Side-chain substitutions in a nanobody against an MmcQ/YjbR family protein

The nanobody covered a largely helical surface of its target, a putative DNA-binding protein of the MmcQ/YjbR family from Alphaproteobacteria. Nonpolar side chains lay there among charged and polar ones. All structures and changes in binding described here were predicted by computation, and none was measured.

Target sequence: MRYAEIERFCLSLPATSSVVQWGGVHVFKVGGKMFALLSPMEERPQTLAFKVSDDSFHILTQQDGIAPAPYLAKSHWIQLDKLDLMGAKELKAYLTRAHGLIAAGLSKKKRAELGLAL

Starting nanobody sequence: EVQLVESGGGVVQPGRSLRLSCAASGFSISDDTVHWVRQAPGKGLEWIGNIFDDGSTNYNPSLKSLVTISRDDSTNTLYLQMNSLRAEDTAIYYCAKLNFDPRDVYSGSPPFYWGKGTLVTVSS

Predicted structure:
């Protein structure tokens, strides 16, 4: 997926917002908690980090160009060193799971306020 | 409905070659990325490589010179060719694909569909 497609897809997920932090990083959040980080648009190469399950962390980080995300490795975030390391279908599935993993950590009251199905 | 069935495992001598098969059903292997993964006794999962929908491949750098992944779209079958086998290649070998069902977002279900695996034992 291209940079703008990733941005549009992340923002299409339920109750998602974004903010720019840390010197231009696009941070995508659900319920105020981040689930994906997109590098500054002008950076080369552009990178993407997101929350994964424990099994996905161990499998994905062994792939060329995929590593534990800086500062977030213990929380099982991965970083893609380039945006084209996955097909669009696969990347959308991982981003949806990242959103869901973070959303599941919100309180039941917060999820209800946001209209999130559990 | 999605099923993956590995075959071709067995006992082989060091230095020999072996080809494993993964028969897929419930999806077309030309539409998804499919992975080979192994687990040696008492060890964690080791990713071997994958094949993308366009037929390009990517490999674990530590295994790159020893393995080749291919597929036959007409039989919906994925292959793993392993050469110069060593005792450390003794493992259960799995093929795997991502589960795209959004209902699994907070279920106990694994993120991947897995085969049952095929055992390869490299022994003199």
């Amino acid at each position: 997926m291209r940079y703008a497609e990733i941005e549009r897809f992340c923002l299409s997920l339920p109750a998602t917002s974004s903010v720019v932090q840390w010197g231009g990083v696009h941070v995508f959040k659900v319920g105020g908690k981040m689930f994906a980080l997109l590098s500054p648009m002008e950076e080369r190469p552009q990178t993407l980090a997101f929350k994964v399950s424990d099994d996905s962390f161990h499998i994905l980080t062994q792939q060329d160009g995929i590593a534990p995300a800086p500062y977030l490795a213990k929380s099982h975030w991965i970083q893609l060193d380039k945006l084209d390391l996955m097909g669009a279908k696969e990347l959308k599935a991982y981003l949806t799971r990242a959103h869901g993993l973070i959303a599941a950590g919100l309180s039941k009251k917060k999820r209800a306020e946001l209209g999130l199905a559990l | 409905e999605v099923q993956l069935v590995e075959s071709g495992g067995g006992v082989v001598q060091p230095g020999r070659s072996l080809r494993l098969s993964c028969a897929a059903s419930g999806f077309s292997i030309s539409d998804d990325t499919v992975h080979w993964v192994r687990q040696a006794p008492g060890k964690g999962l080791e990713w071997i490589g994958n094949i993308f929908d366009d037929g390009s491949t990517n490999y674990n750098p530590s295994l790159k010179s020893l393995v080749t992944i291919s597929r036959d779209d007409s039989t919906n079958t994925l292959y793993l060719q392993m050469n110069s086998l060593r005792a450390e290649d003794t493992a259960i070998y799995y093929c795997a694909k991502l589960n795209f069902d959004p209902r699994d977002v907070y279920s106990g279900s694994p993120p991947f569909y897995w085969g049952k695996g095929t055992l390869v034992t490299v022994s003199s």

Residues were numbered sequentially along each chain, not by an antibody scheme. At the start, nanobody framework residues Leu45, Trp47 and Trp114 met the target around Ile59, Gln62 and Gln63. In CDR1, Asp32 formed a salt bridge with target Lys89, and Thr33 hydrogen-bonded to target Glu90. CDR3 lay along the helix bearing target Ala93, Tyr94 and Arg97. Each mutant was compared with the reference, meaning the best design up to that point.

F112V shortened CDR3 residue Phe112, which rested against target Ile59. The substitution was predicted to impair binding. The mutant could not be placed reliably on the target, so its contacts were unknown, but valine may have lacked the reach of the phenyl ring.

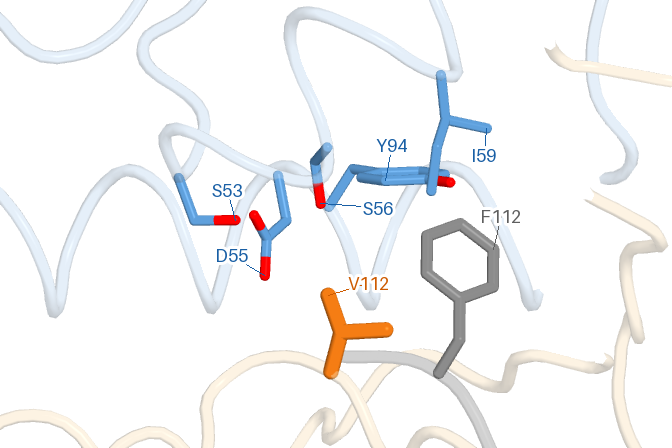
F112V is shown near target Ser56, Ile59 and Tyr94, with the old side chain gray, the new one orange and target residues blue. Each close-up shows one of several predicted models, with close polar atoms joined by dashes; some don't hold up in repeat predictions, and the text doesn't count them.

L98W put a tryptophan in CDR3 where leucine had touched target Ala93 and Tyr94. This mutant was expected to be a weaker binder. No dependable arrangement of the complex emerged, although the bulky indole may have been hard to accommodate against the helix.

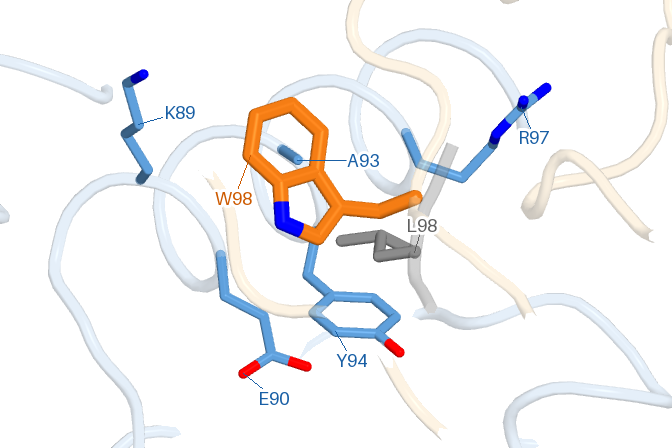
L98W is shown with target Glu90, Ala93, Tyr94 and Arg97.

N99W and F112Q were made together. Nanobody Asn99 had a backbone hydrogen bond with target Arg97, while Phe112 contacted target Ile59. The pair was computed to be unfavorable, and its binding geometry was uncertain. Polar glutamine seemed a poor partner for isoleucine, but its effect could not be separated from that of the tryptophan.

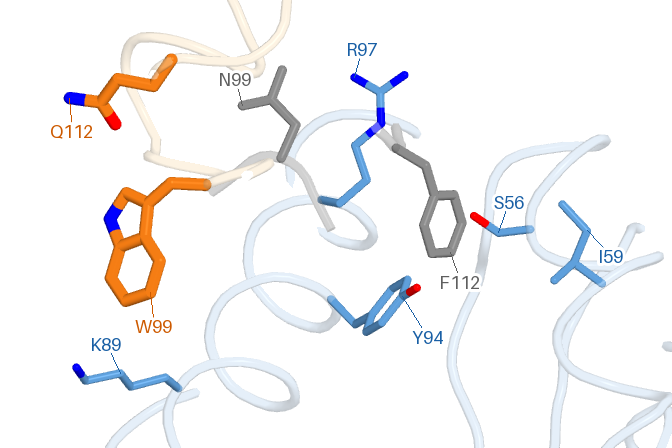
N99W and F112Q appear with target Ser56, Ile59, Tyr94 and Arg97.

F112A reduced the side chain lying on target Ile59 to a methyl group. This was predicted to weaken binding. The model was too uncertain to assign new contacts, but a loss of nonpolar surface would account for both the alanine and valine results.

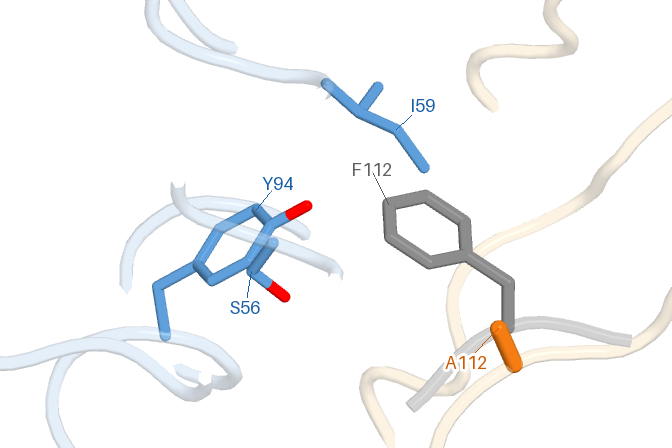
F112A, laid onto the earlier design's pose, appears beside target Ser56, Ile59 and Tyr94.

Y106E replaced the CDR3 tyrosine that leaned on Ala117 and Leu118 at the end of the target chain. A weaker binder was expected. Its position on the target was unresolved, though a carboxylate would plausibly have been ill suited to those nonpolar neighbors.

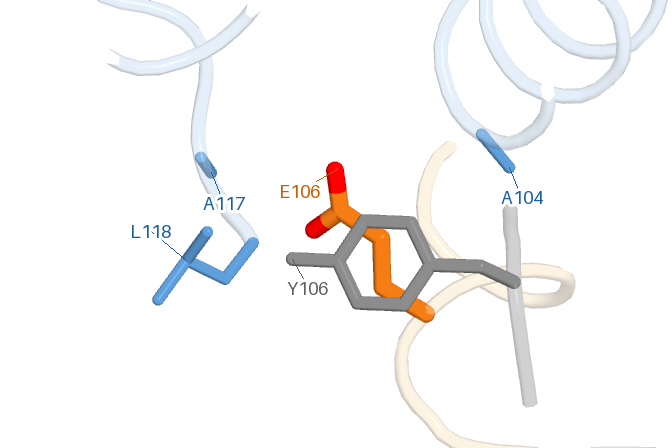
Y106E is drawn with target Ala104, Ala117 and Leu118.

Y106V exchanged the same tyrosine, next to target Ala117 and Leu118, for a small hydrophobic residue. The change was predicted to impair binding, again without a trustworthy structure. Taken with the glutamate result, this suggested that tyrosine's size, ring or hydroxyl mattered beyond simple hydrophobicity.

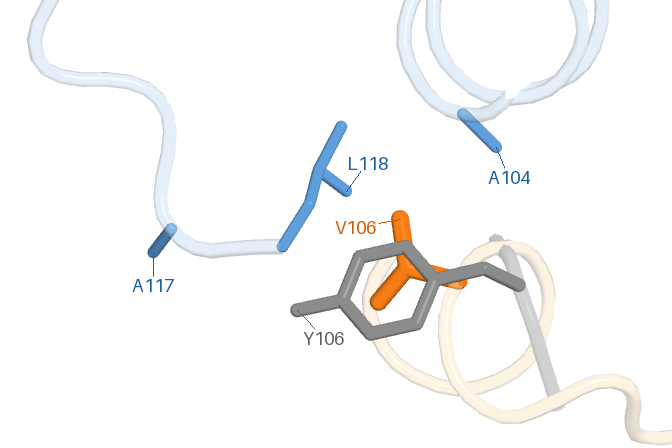
Y106V is drawn with target Ala104, Ala117 and Leu118.

N50Y and V105R altered two loops: Asn50 in CDR2 grazed target Gln63, and Val105 in CDR3 sat against target Gly100. The combination was computed to be unfavorable, leaving the starting design as the reference. With no reliable contacts to inspect, the cause remained unexplained, and either larger side chain could have been responsible.

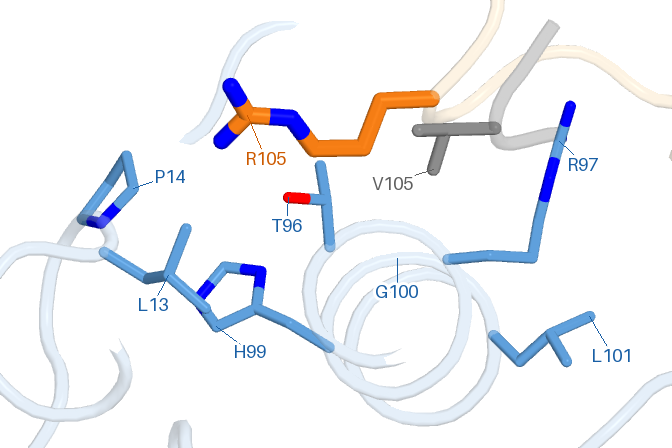
V105R is shown among target Pro14, Thr96, Arg97, His99 and Gly100.

F100T placed threonine in CDR3 where phenylalanine had spanned target Lys89, Glu90 and Ala93. It was predicted to improve binding, and the mutant became the reference. Thr100 still touched Lys89 and Ala93 but no longer Glu90. Farther along the loop, Tyr106 gained packing against target Thr96 and His99, while Val105 lost its contact with target Gly100. A small polar residue may have suited the charged surroundings better and let the loop settle differently.

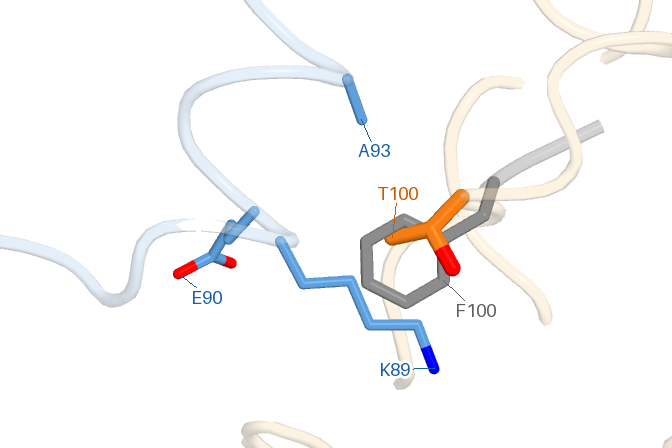
F100T appears beside target Lys89, Glu90 and Ala93.

V105G removed a nanobody side chain that now rested on target Thr96 and Arg97. The mutant was expected to be a weaker binder, so valine stayed. Glycine only brushed target Arg97 and Gly100, and the likely costs were lost packing and a more flexible loop.

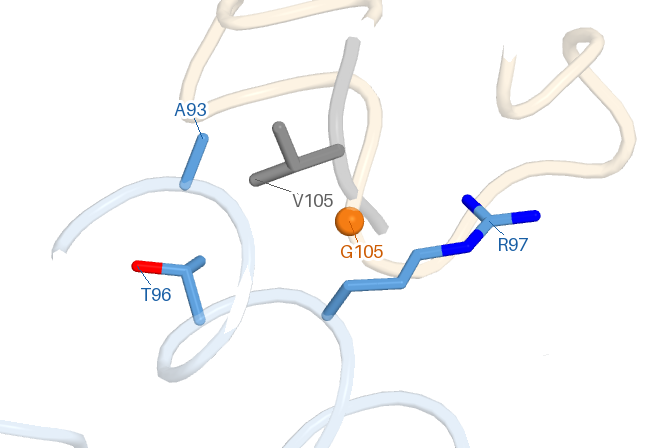
V105G is shown with target Ala93, Thr96 and Arg97.

P110E changed a CDR3 proline that had only marginal contact with target Arg97. Predicted binding was essentially unchanged, and the substitution was not kept. The glutamate lay near target Asp55, a like charge. Any repulsion was apparently small or offset, perhaps because the side chain could turn toward water.

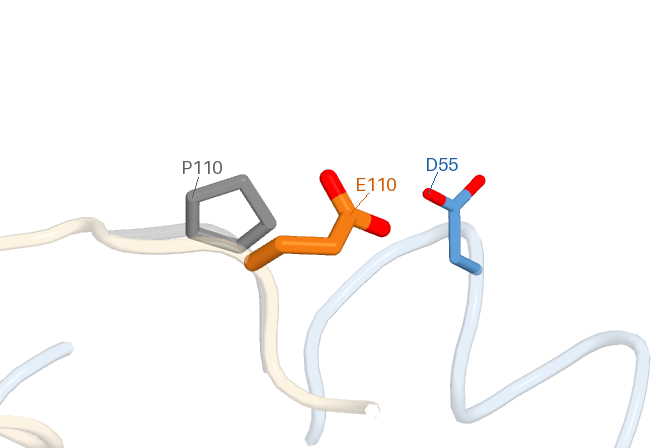
P110E is shown with target Asp55.

Y106H and F112V changed two aromatic residues in CDR3. Tyr106 lay against target Thr96, His99, Gly100 and Leu118 and hydrogen-bonded to His99, while Phe112 covered target Ser56 and Ile59. This mutant was expected to be a far weaker binder and was set aside. It had no dependable placement. F112V alone had been computed to be unfavorable in the starting design, but the histidine's share could not be isolated.

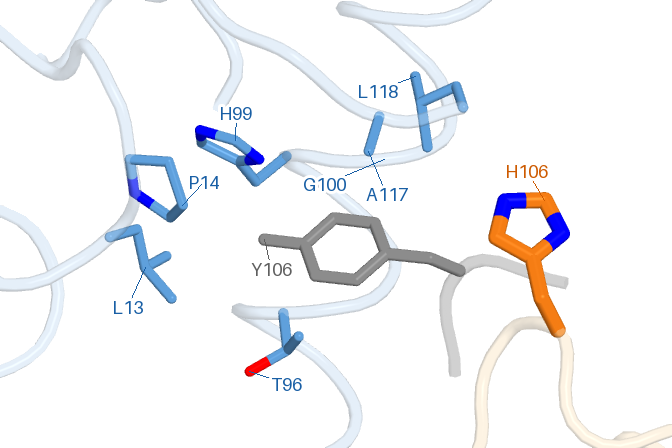
Y106H, laid onto the earlier design's pose, appears with target Thr96, His99, Gly100 and Leu118.

V105Y and P111D came together in CDR3, where Val105 touched target Thr96 and Arg97, and Pro111 also lay against Arg97. The pair was predicted to strengthen binding and joined F100T in the reference. Tyr105 kept the valine's partners and extended to target Ala93. Asp111 retained the packing on Arg97, added a salt bridge to it, and hydrogen-bonded to target Ser53 and Ser56. Nanobody Tyr106, however, gave up packing on target Thr96 and His99. Both the broad ring and the complementary charge offered plausible gains, but neither was tested alone.

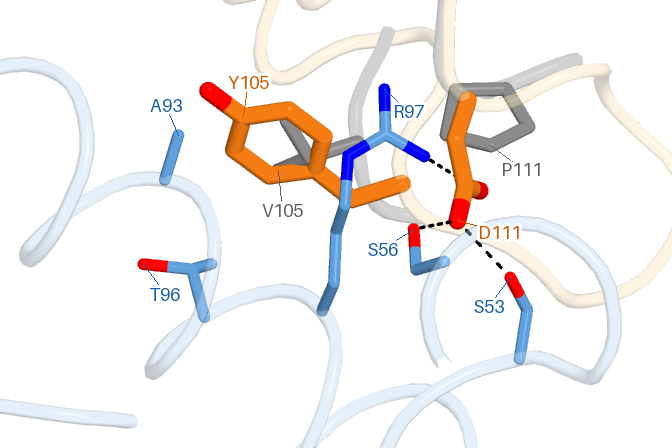
V105Y and P111D are drawn with target Ser53, Ser56, Ala93, Thr96 and Arg97.

F112A was then made in this reference, where the nanobody's phenylalanine covered target Ser56 and Ile59. It was computed to be strongly unfavorable and was dropped. Alanine held no consistent contact with the target, and the effects spread: nanobody His35 lost a hydrogen bond to target Glu90, Leu98 lost packing on that glutamate, and Thr100 parted from target Lys89. A new backbone hydrogen bond between nanobody Asp31 and target Lys89, and contact between nanobody Tyr105 and target Gly100, did not compensate. The phenyl ring probably helped to seat the wider interface.

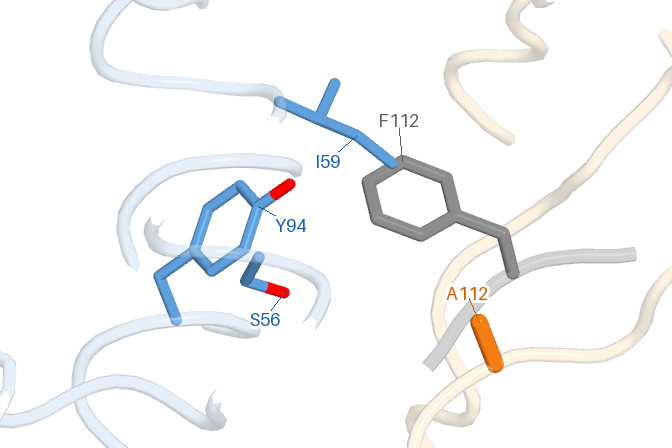
F112A is shown with target Ser56, Ile59 and Tyr94.

N58K lengthened a CDR2 residue that scarcely reached target Asp64. The substitution was computed to be favorable and entered the reference. Lys58 lay along target Gln63 and hydrogen-bonded to the backbone of Asp64. Its reach probably explained the gain, since no salt bridge with the aspartate was seen.

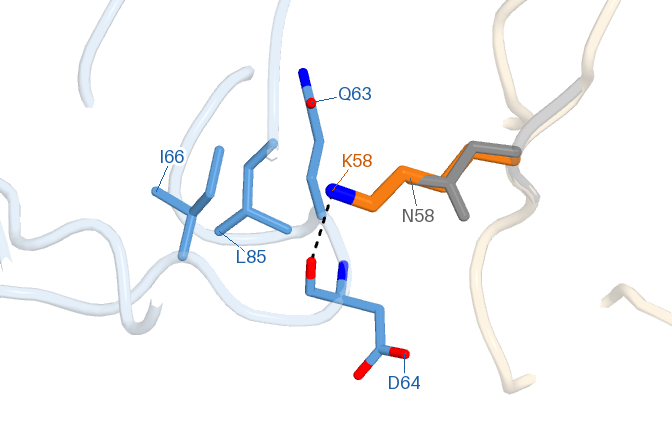
N58K appears with target Gln63, Asp64, Ile66 and Leu85.

K58L and L98W replaced that lysine, with its contacts to target Gln63 and Asp64, and the nanobody leucine now resting on target Glu90 and Tyr94. Together they were predicted to weaken binding greatly, and neither was kept. Leu58 lost the hydrogen bond and only skimmed target Gln63 and Leu85. Trp98 kept the leucine's partners, and nanobody Asp31 gained a backbone hydrogen bond with target Lys89. Both substitutions may have contributed, as L98W alone had been computed to be unfavorable earlier.

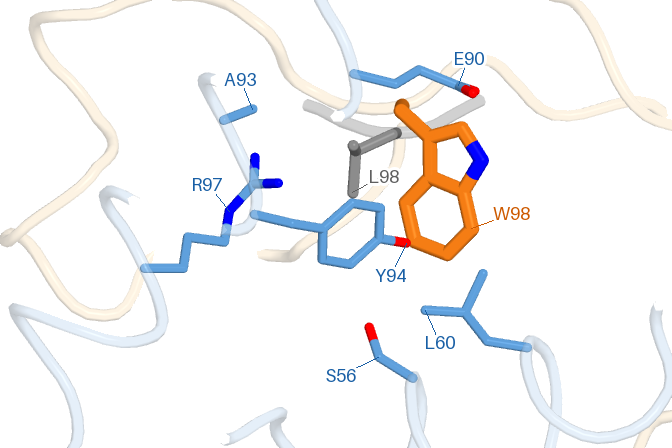
L98W is shown with target Leu60, Glu90, Ala93 and Tyr94.

The best design carried N58K, F100T, V105Y and P111D. It was expected to be a far stronger binder than the start, with moderate confidence in its modelled interface.

Final nanobody sequence: EVQLVESGGGVVQPGRSLRLSCAASGFSISDDTVHWVRQAPGKGLEWIGNIFDDGSTKYNPSLKSLVTISRDDSTNTLYLQMNSLRAEDTAIYYCAKLNTDPRDYYSGSPDFYWGKGTLVTVSS

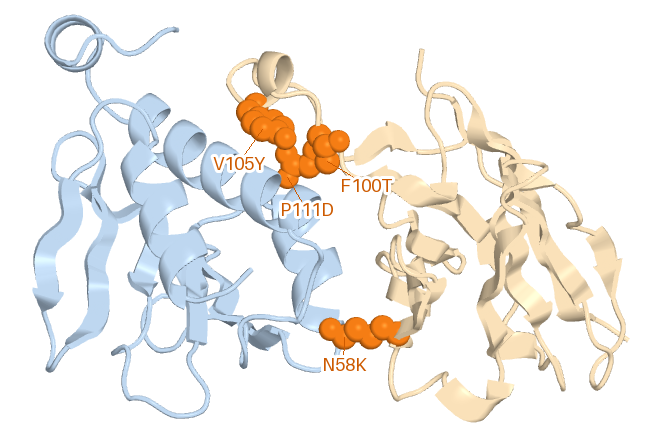
The final complex is shown with the target pale blue, the nanobody pale orange and the side chains that differ from the start as orange spheres.

Against this target, the predictions favored a nanobody with phenylalanine at 112 over target Ser56 and Ile59, leucine at 98 against target Tyr94, and tyrosine at 106 beside target His99 and Gly100. They preferred a small polar threonine at 100 near target Lys89, and a long hydrogen-bond donor, lysine, at 58 to reach the backbone of target Asp64. Tyrosine at 105 and aspartate at 111 were favored as a pair around target Arg97. The framework contacts and the Asp32 salt bridge persisted but were never varied. The changes to avoid were smaller side chains at 112, glutamate or valine at 106, glycine at 105 and tryptophan at 98.